# Substitutions in a nanobody against a Trinickia DUF3757 protein

The target is a DUF3757 domain-containing protein from Trinickia, possibly a single domain of it: MPNLNRYVRAVSLLCVIAVGHAEATTLTGIFSGQGRPCWGRLRLTSKTIEWTTPYSACKATAYDVVEQDLKSKAPIASYRLKQRNSACRFPYISVKFDPAYPDYWQLVGYASKKAFEQRKEDGPEQQDQRLECSARKLE

The starting binder is a nanobody (VHH): EVKLVESGGGLVQPGGSLRLSCAASGSTSSINLMGWYRQTPGKQRDLVADIATASSISYGDSVKGRFTISRDNTKNTVYLQMNSLKPEDTAVYYCYGETWRAVEYWGQGTQVTVSS

Backbone model:
């Protein structure tokens, strides 16, 4: 029975490992903002990010991934926009999920690199340097 | 919960000025946007001005160039400076707040009357 047990264990391990490796390496989707300052859409592909709100229009552009944890209970990814048009207020954008609010994602636009670096601080000055949006993921 | 309290309303002659204040208290760190709406009897509330960040400001068409919205980050207070007031600016002015989760809060309103 040792060869049969090794075959069954090896096949099961390989199937589990293969399924695990086929999963989440890139976040993509269309996110629809909720509330007046956030009406509009964020479109995220493997190559580009585009985000329109009533106050900012970031045309599709390439990005660098500057923060990513897609495997936790609270996935997060943060992007630096490579080519920003003049109507785009946000050189840095984060896309987050909070499992306490499972119907929504959080989109955050940071007005500067400094605002992004201070993103874990939550005082009045930091809040004034960013736009936070609740959004539904459409795709 | 957020509470909004307006002040600074009153009676003023045409061409005069008023400054409205709205102080927010409670869970103010969640507030994404503050602003002002106004209402005359029998009409819907109309946007006067709002401010989401220091650089994200909107005005109603009829008040552009005459009214200025501003925000004090340390006091959780929004201000509306109203200059060159006209009789048609007569209304109840409501402070408005919206959280980043799109939850709306309203003040009780303050009367502004522009009359000879």
């Amino acid at each position: 029975m040792p060869n049969l047990n090794r075959y069954v264990r090896a096949v099961s391990l390989l199937c589990v490992i293969a399924v695990g490796h086929a999963e989440a390496t890139t976040l993509t989707g269309i996110f629809s903002g909720q509330g007046r300052p956030c009406w509009g859409r964020l479109r995220l592909t493997s190559k580009t990010i585009e985000w329109t709100t009533p106050y900012s229009a970031c045309k599709a552009t390439a990005y660098d991934v500057v923060e990513q944890d897609l495997k936790s209970k609270a996935p997060i990814a943060s992007y630096r926009l490579k080519q920003r048009n003049s109507a785009c207020r946000f050189p840095y954008i984060s896309v987050k999920f909070d499992p306490a609010y499972p119907d929504y994602w959080q989109l955050v636009g940071y007005a500067s690199k400094k605002a992004f670096e201070q993103r874990k601080e939550d005082g009045p000055e930091q809040q004034d340097q960013r736009l936070e949006c609740s959004a539904r993921k459409l795709e | 919960e957020v509470k909004l309290v307006e002040s600074g309303g009153g009676l003023v002659q045409p061409g005069g000025s008023l400054r409205l204040s709205c102080a927010a208290s409670g869970s103010t760190s969640s507030i994404n946007l503050m602003g002002w709406y106004r209402q005359t009897p029998g009409k819907q509330r109309d946007l006067v001005a709002d401010i989401a960040t220091a650089s994200s400001i909107s005005y109603g068409d009829s008040v552009k160039g005459r009214f200025t919205i501003s925000r004090d980050n340390t006091k959780n207070t929004v201000y509306l400076q109203m200059n060159s007031l006209k009789p048609e600016d007569t209304a109840v002015y409501y402070c408005y707040g919206e959280t980043w989760r799109a939850v709306e809060y309203w003040g009780q309103g303050t009367q502004v009357t522009v009359s000879s």

Residues are numbered sequentially along each chain, not by an antibody scheme. The site on the target comprises loop residues Q34 to C38, P54, Y55, R89 and F90, helical Q127 and D128, and strand residues R130 to E132.

At the start, the binder's CDR1 meets target P37, Q127 and E132, and its CDR2 meets target R36, Y55 and R89. CDR3 lies along target Q34 to R36 and extends to target Y101, Q106 and E132 to S134.

Every structure and effect on binding here is a prediction, presumably a sensible one, and nothing has been measured. Each round modifies the incumbent, the best design so far, and is judged against it. Substitutions are always in the binder.

## 1. S29W+A54E

In CDR1, the backbone of S29 hydrogen-bonds to target Q127, while A54 in CDR2 grazes target D128. What happens with tryptophan and glutamate in their places?

The pair is computed to be strongly unfavorable, and no reliable pose remains. Tryptophan may be too bulky, or glutamate may repel target D128, but the two effects cannot be separated.

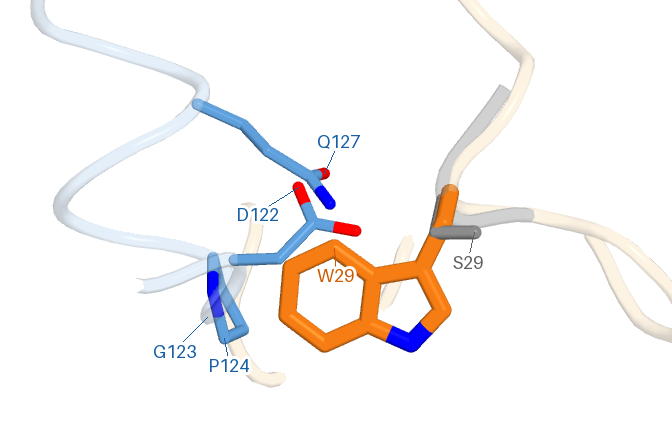
S29W, laid onto the earlier pose near target P124 and Q127, with the old side chain gray, the new one orange and target residues blue. The close-ups each come from a single predicted structure, whose polar contacts are dashed; a bond that most other predictions lack is treated as absent in the text.

## 2. N32R

N32 in CDR1 hydrogen-bonds to the backbone of target E132. How does the longer, positively charged arginine fare?

This substitution is computed to be highly unfavorable. The binder can no longer be placed with confidence, so there are no new contacts to explain why.

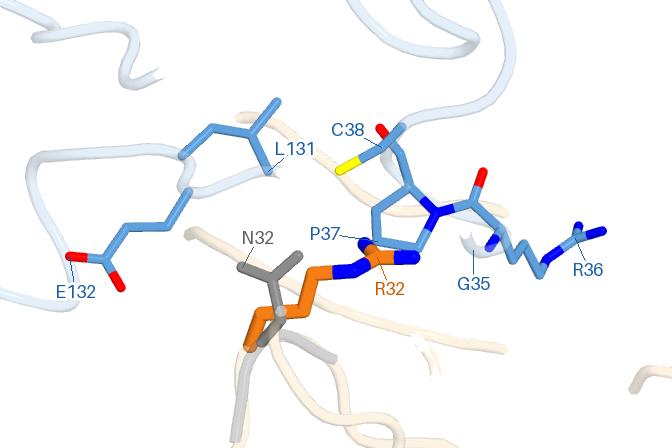
N32R, laid onto the earlier pose near target P37, L131 and E132.

## 3. L33I

L33 in CDR1 rests against target P37. Does exchanging leucine for its isomer matter?

Small as it looks, the exchange is computed to be very unfavorable and leaves the pose uncertain. Isoleucine branches closer to the backbone, so the fit against proline may depend on leucine's particular shape.

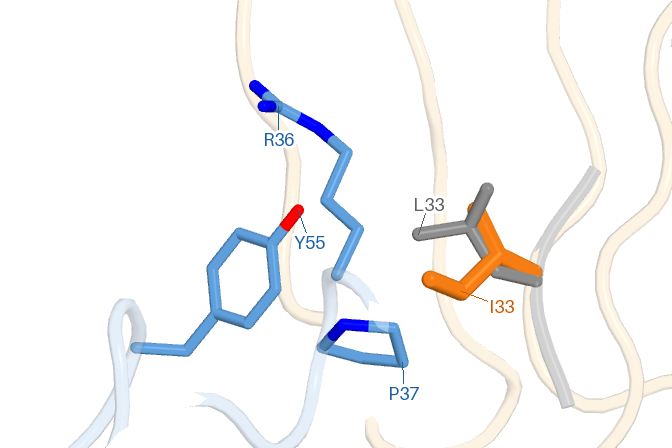
L33I, laid onto the earlier pose near target R36, P37 and Y55.

## 4. N32R+A52L

N32 bonds to the backbone of target E132, and A52 in CDR2 only brushes target P37 and Y55. What follows when both side chains grow?

Together they are computed to be favorable, and this variant replaces the starting design as incumbent. R32 keeps the backbone bond and also leans on target P37, while L52 packs against target P37 and Y55. Binder T53 and S55 gain hydrogen bonds to target D128 as framework N73 loses its own, and binder W100 stops packing against target Q106 and E132.

Since N32R alone fares badly, leucine makes the difference in this background, probably by filling space that alanine leaves empty. Whether arginine helps once leucine is present is untested.

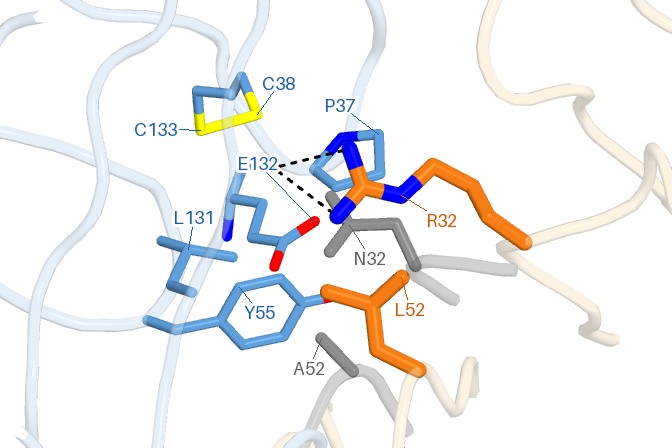
N32R+A52L with target P37, Y55, L131 and E132.

## 5. S58I

S58 in CDR2 makes only glancing contact with target Y55. What does isoleucine do here?

It is computed to be favorable and joins the incumbent. I58 lies against target P54 and Y55, whose rings presumably suit a hydrocarbon side chain better than a small hydroxyl.

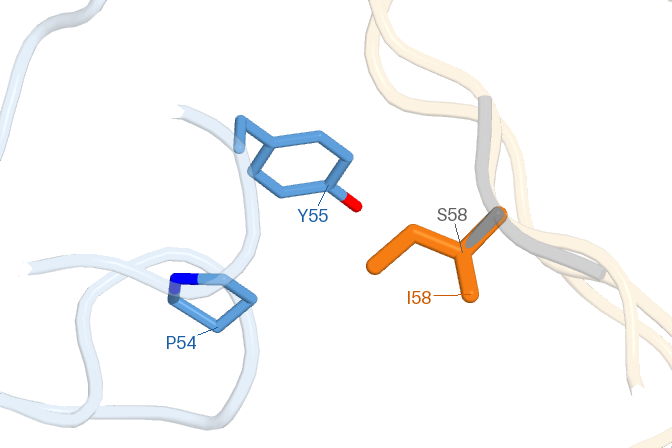
S58I with target P54 and Y55.

## 6. L52D+T53V

L52 covers target P37 and Y55, and its neighbor T53 both touches and hydrogen-bonds to target D128. What if the first becomes charged and the second nonpolar?

The result is computed to be strongly unfavorable, with no dependable pose. Aspartate would put a charge against two rings, and valine lacks threonine's hydrogen-bonding hydroxyl. Either could be responsible.

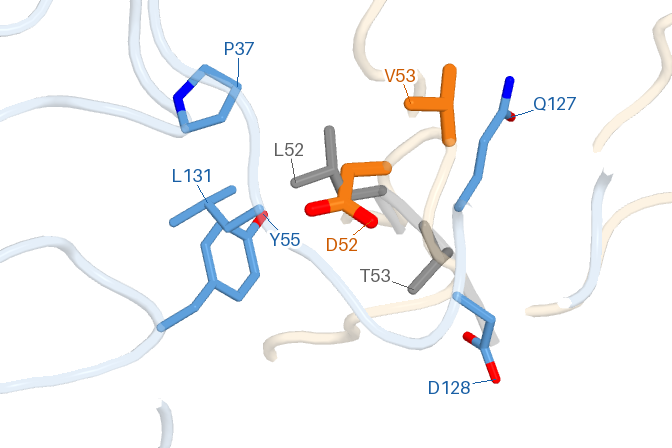
L52D+T53V, laid onto the earlier pose near target P37, Y55 and D128.

## 7. I58W+E104D

I58 contacts target P54 and Y55, while E104 in CDR3 forms a salt bridge with target R36. How do a large aromatic and a shorter acid compare?

They are computed to be unfavorable, so the incumbent stays. W58 contacts target Y55 but not P54, and D104 has no steady partner. Binder Y96 also loses its hydrogen bond to target R36. These losses apparently outweigh new packing of binder L47 against target R36 and a backbone hydrogen bond from binder S55 to target R89. Neither substitution can be blamed alone.

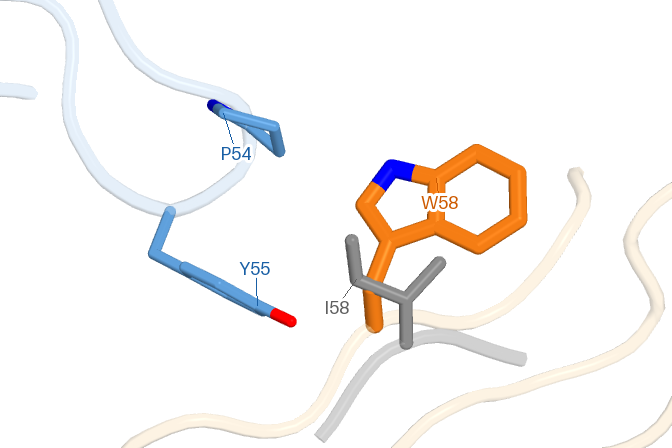
I58W with target P54 and Y55.

## 8. E104R

E104 pairs with target R36. What does reversing its charge do?

Reversal is computed to be unfavorable. R104 merely skims target W39, and target R36 loses both the salt bridge and its hydrogen bond with binder Y96. Taken with round 7, this suggests that the position needs a negative charge with enough reach.

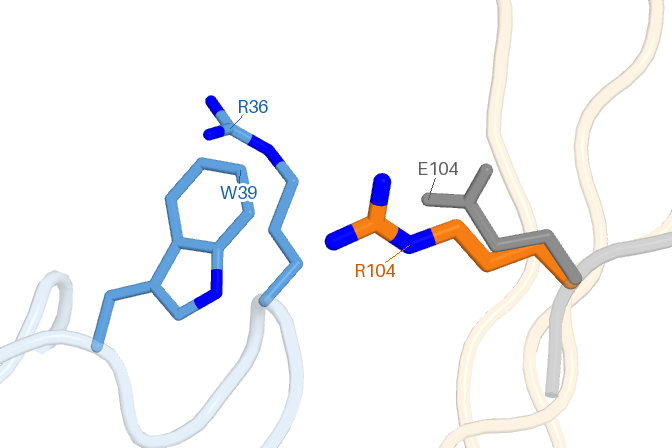
E104R with target R36 and W39.

## 9. R32F+T53I

R32 lies against target P37 and bonds to the backbone of target E132, while T53 bonds to target D128. What happens when both turn hydrophobic?

The combination is computed to be highly unfavorable, and the binder finds no convincing placement. Neither new side chain can hydrogen-bond, a plausible cause, though their shares of the loss are unknown.

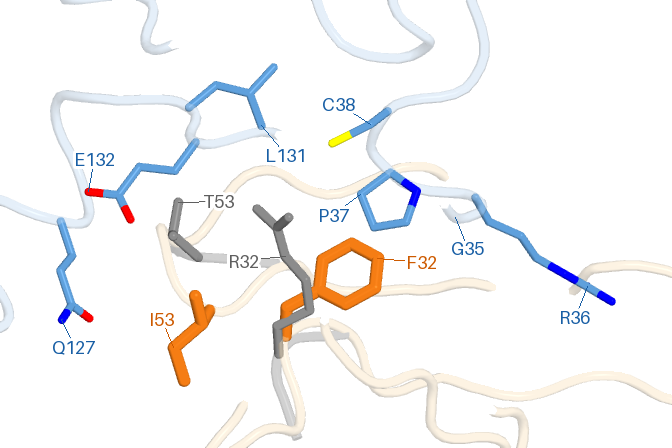
R32F+T53I, laid onto the earlier pose near target P37, Q127 and E132.

## 10. E98Q

E98 in CDR3 sits against target G35 and R36 and hydrogen-bonds to the latter's backbone. How does an amide of nearly the same size perform?

Glutamine is computed to be strongly unfavorable and yields no trustworthy pose. The charge may be what counts, since a carboxylate is a better hydrogen-bond acceptor and would complement the nearby target arginine.

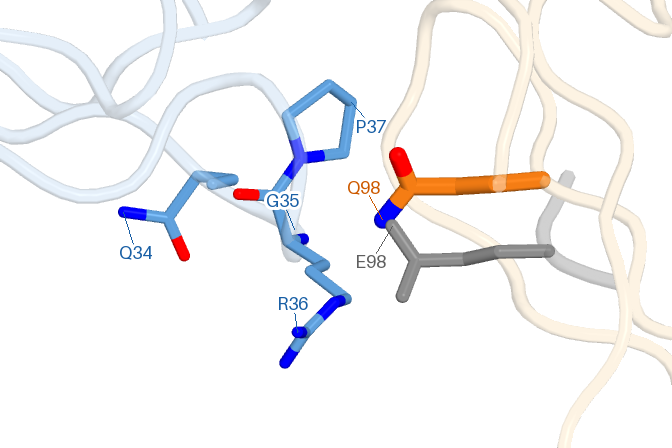
E98Q with target Q34, G35, R36 and P37.

## 11. L33W

L33 still rests on target P37. What comes of offering that proline a tryptophan ring?

This change is computed to be very unfavorable, leaving the binder's position unresolved. Aromatic rings often stack well on proline, but there may be too little room for one here.

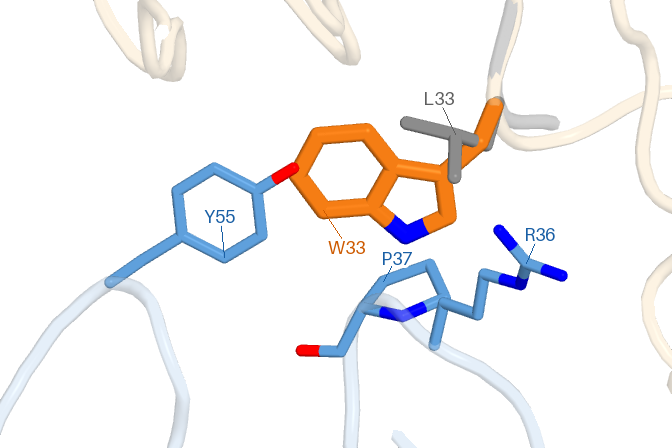
L33W, laid onto the earlier pose near target R36, P37 and Y55.

## 12. S55R

S55 in CDR2 hydrogen-bonds to target D128 through both backbone and side chain. What does arginine do beside this acid?

The effect is computed to be about neutral, and the incumbent keeps serine. R55 packs against target D128 without forming a salt bridge, while the serine's bonds and a backbone bond from binder A54 to that aspartate disappear. The new packing may offset those losses.

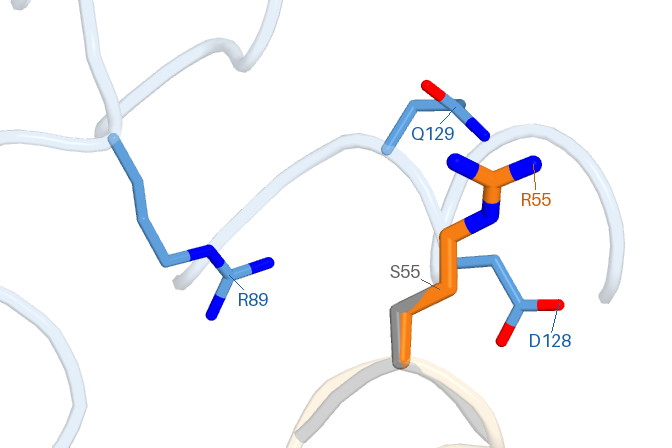
S55R with target R89, D128 and Q129.

## 13. L33Q

The contact between L33 and target P37 is nonpolar. How does a polar side chain of similar bulk fare?

Glutamine is computed to be highly unfavorable. The binder adopts a different pose, in which Q33 hydrogen-bonds to the backbone of target E132. With isoleucine and tryptophan also faring badly, the original pose seems to rely on both leucine's shape and its hydrophobicity.

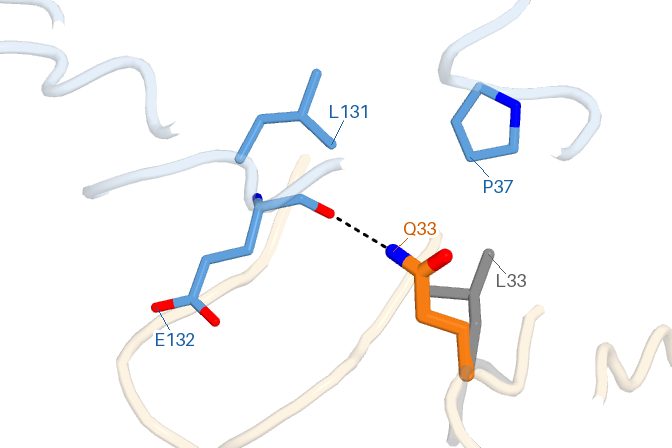
L33Q, with the old binder laid onto the new pose near target P37, L131 and E132.

## 14. T53R

T53 nestles against target D128 and hydrogen-bonds to it. What is the effect of a positive charge at this position?

The substitution is computed to be strongly unfavorable. R53 hardly contacts target Q127 and D128, and the backbone bond from binder A54 to that aspartate is lost too. A short hydroxyl-bearing side chain probably fits this close approach in a way that long arginine cannot, despite its complementary charge.

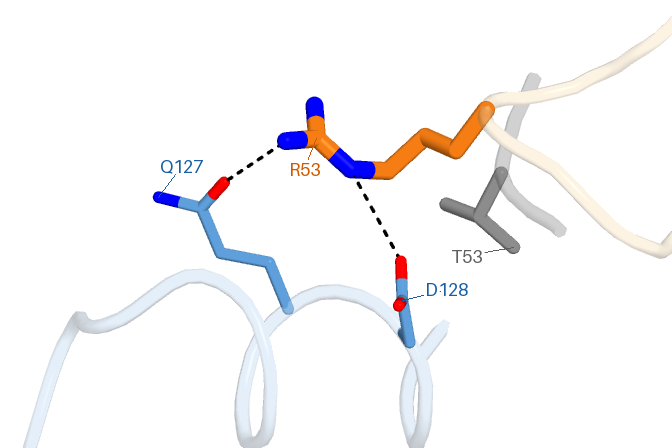
T53R with target Q127 and D128.

## 15. I58L

I58 lies on target P54 and Y55. Does moving its branch point change anything?

Leucine is computed to be favorable and is carried forward. It touches the same target residues, so the contacts do not explain the gain, though a subtly better fit is possible.

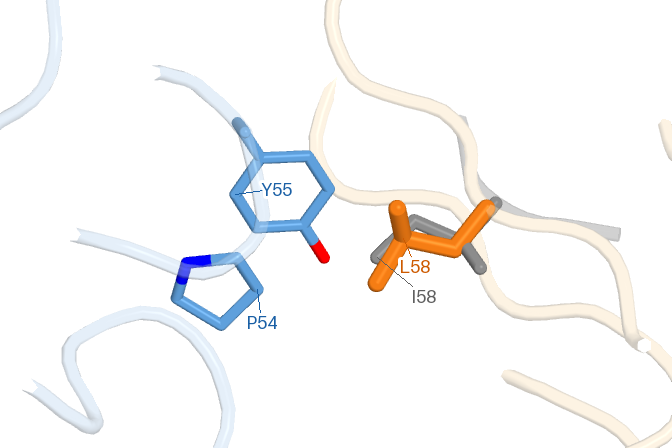
I58L with target P54 and Y55.

## 16. S56F

S56 in CDR2 touches target Y55 and hydrogen-bonds to target R89. What happens when a phenyl ring replaces its hydroxyl?

The exchange is computed to be favorable, and F56 enters the incumbent. Its ring packs among target Y55, R89, F90, R130 and L131. Neighboring S55 gains a backbone hydrogen bond to target R89, along with packing against target D128 and a bond to that residue's backbone. Filling this largely nonpolar recess likely more than repays the lost serine bond.

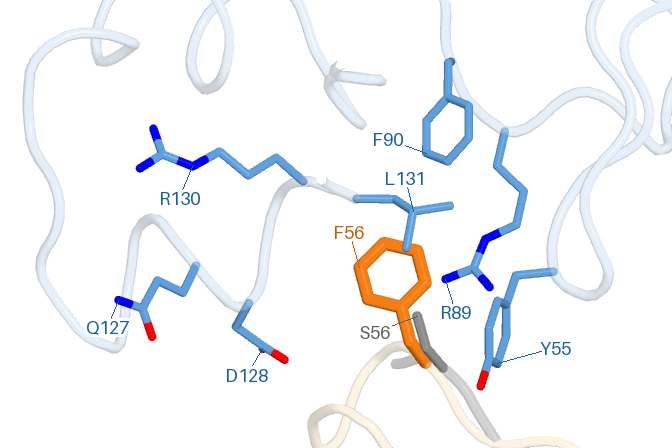
S56F with target Y55, R89, F90, R130 and L131.

## 17. L52D+L58P

L52 contacts target P37 and Y55, and L58 contacts target P54 and Y55. How do aspartate and proline serve in their places?

This pair is computed to be very unfavorable, with no credible pose, and the incumbent stands. Both variants containing L52D fare badly, which suggests a cost to burying its charge. It is never tested alone, however, and proline could distort the backbone.

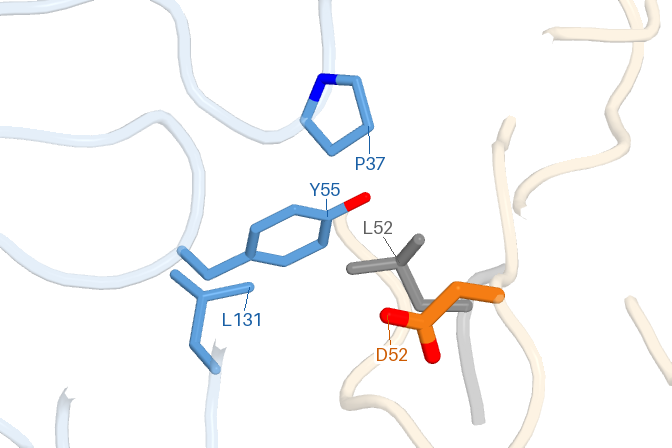
L52D, laid onto the earlier pose near target P37, Y55 and L131.

## What this target wants from a binder

The best design carries N32R+A52L+S56F+S58L, has a confidently predicted interface, and is computed to be far more favorable than the start: EVKLVESGGGLVQPGGSLRLSCAASGSTSSIRLMGWYRQTPGKQRDLVADILTASFILYGDSVKGRFTISRDNTKNTVYLQMNSLKPEDTAVYYCYGETWRAVEYWGQGTQVTVSS

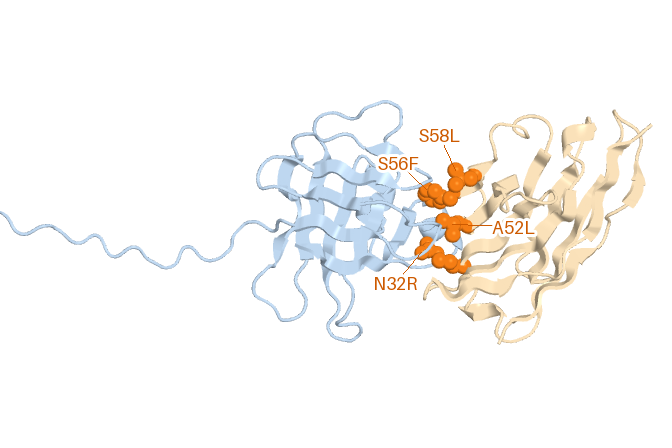
The final complex, with the target pale blue, the binder pale orange and side chains that differ from the start as orange spheres.

The predictions favor hydrophobic cover for target P37, P54 and Y55, supplied by leucines at binder positions 33, 52 and 58. Phenylalanine at 56 extends that cover toward target F90 and L131. Shape matters as well as hydrophobicity: leucine is preferred to isoleucine at 58, and by a large margin at 33.

Around this patch, they favor closely matched polar groups. Binder E98 bonds to the backbone of target R36 and E104 pairs with its charge, while binder Y37 and Y96 add hydrogen bonds to the same arginine. Target D128 is held by binder T53, S55 and the backbone of A54. Binder D50 bonds to target Y55, and R32 to the backbone of target E132, although arginine at 32 is favored only in the company of L52.

The predictions argue against replacing L33, neutralizing E98, or placing arginine at 53 or 104. Less certainly, because the evidence comes from paired substitutions, they also discourage acids at 52 or 54, hydrophobic residues at 32 or 53, tryptophan at 29 or 58, proline at 58 and a shorter acid at 104.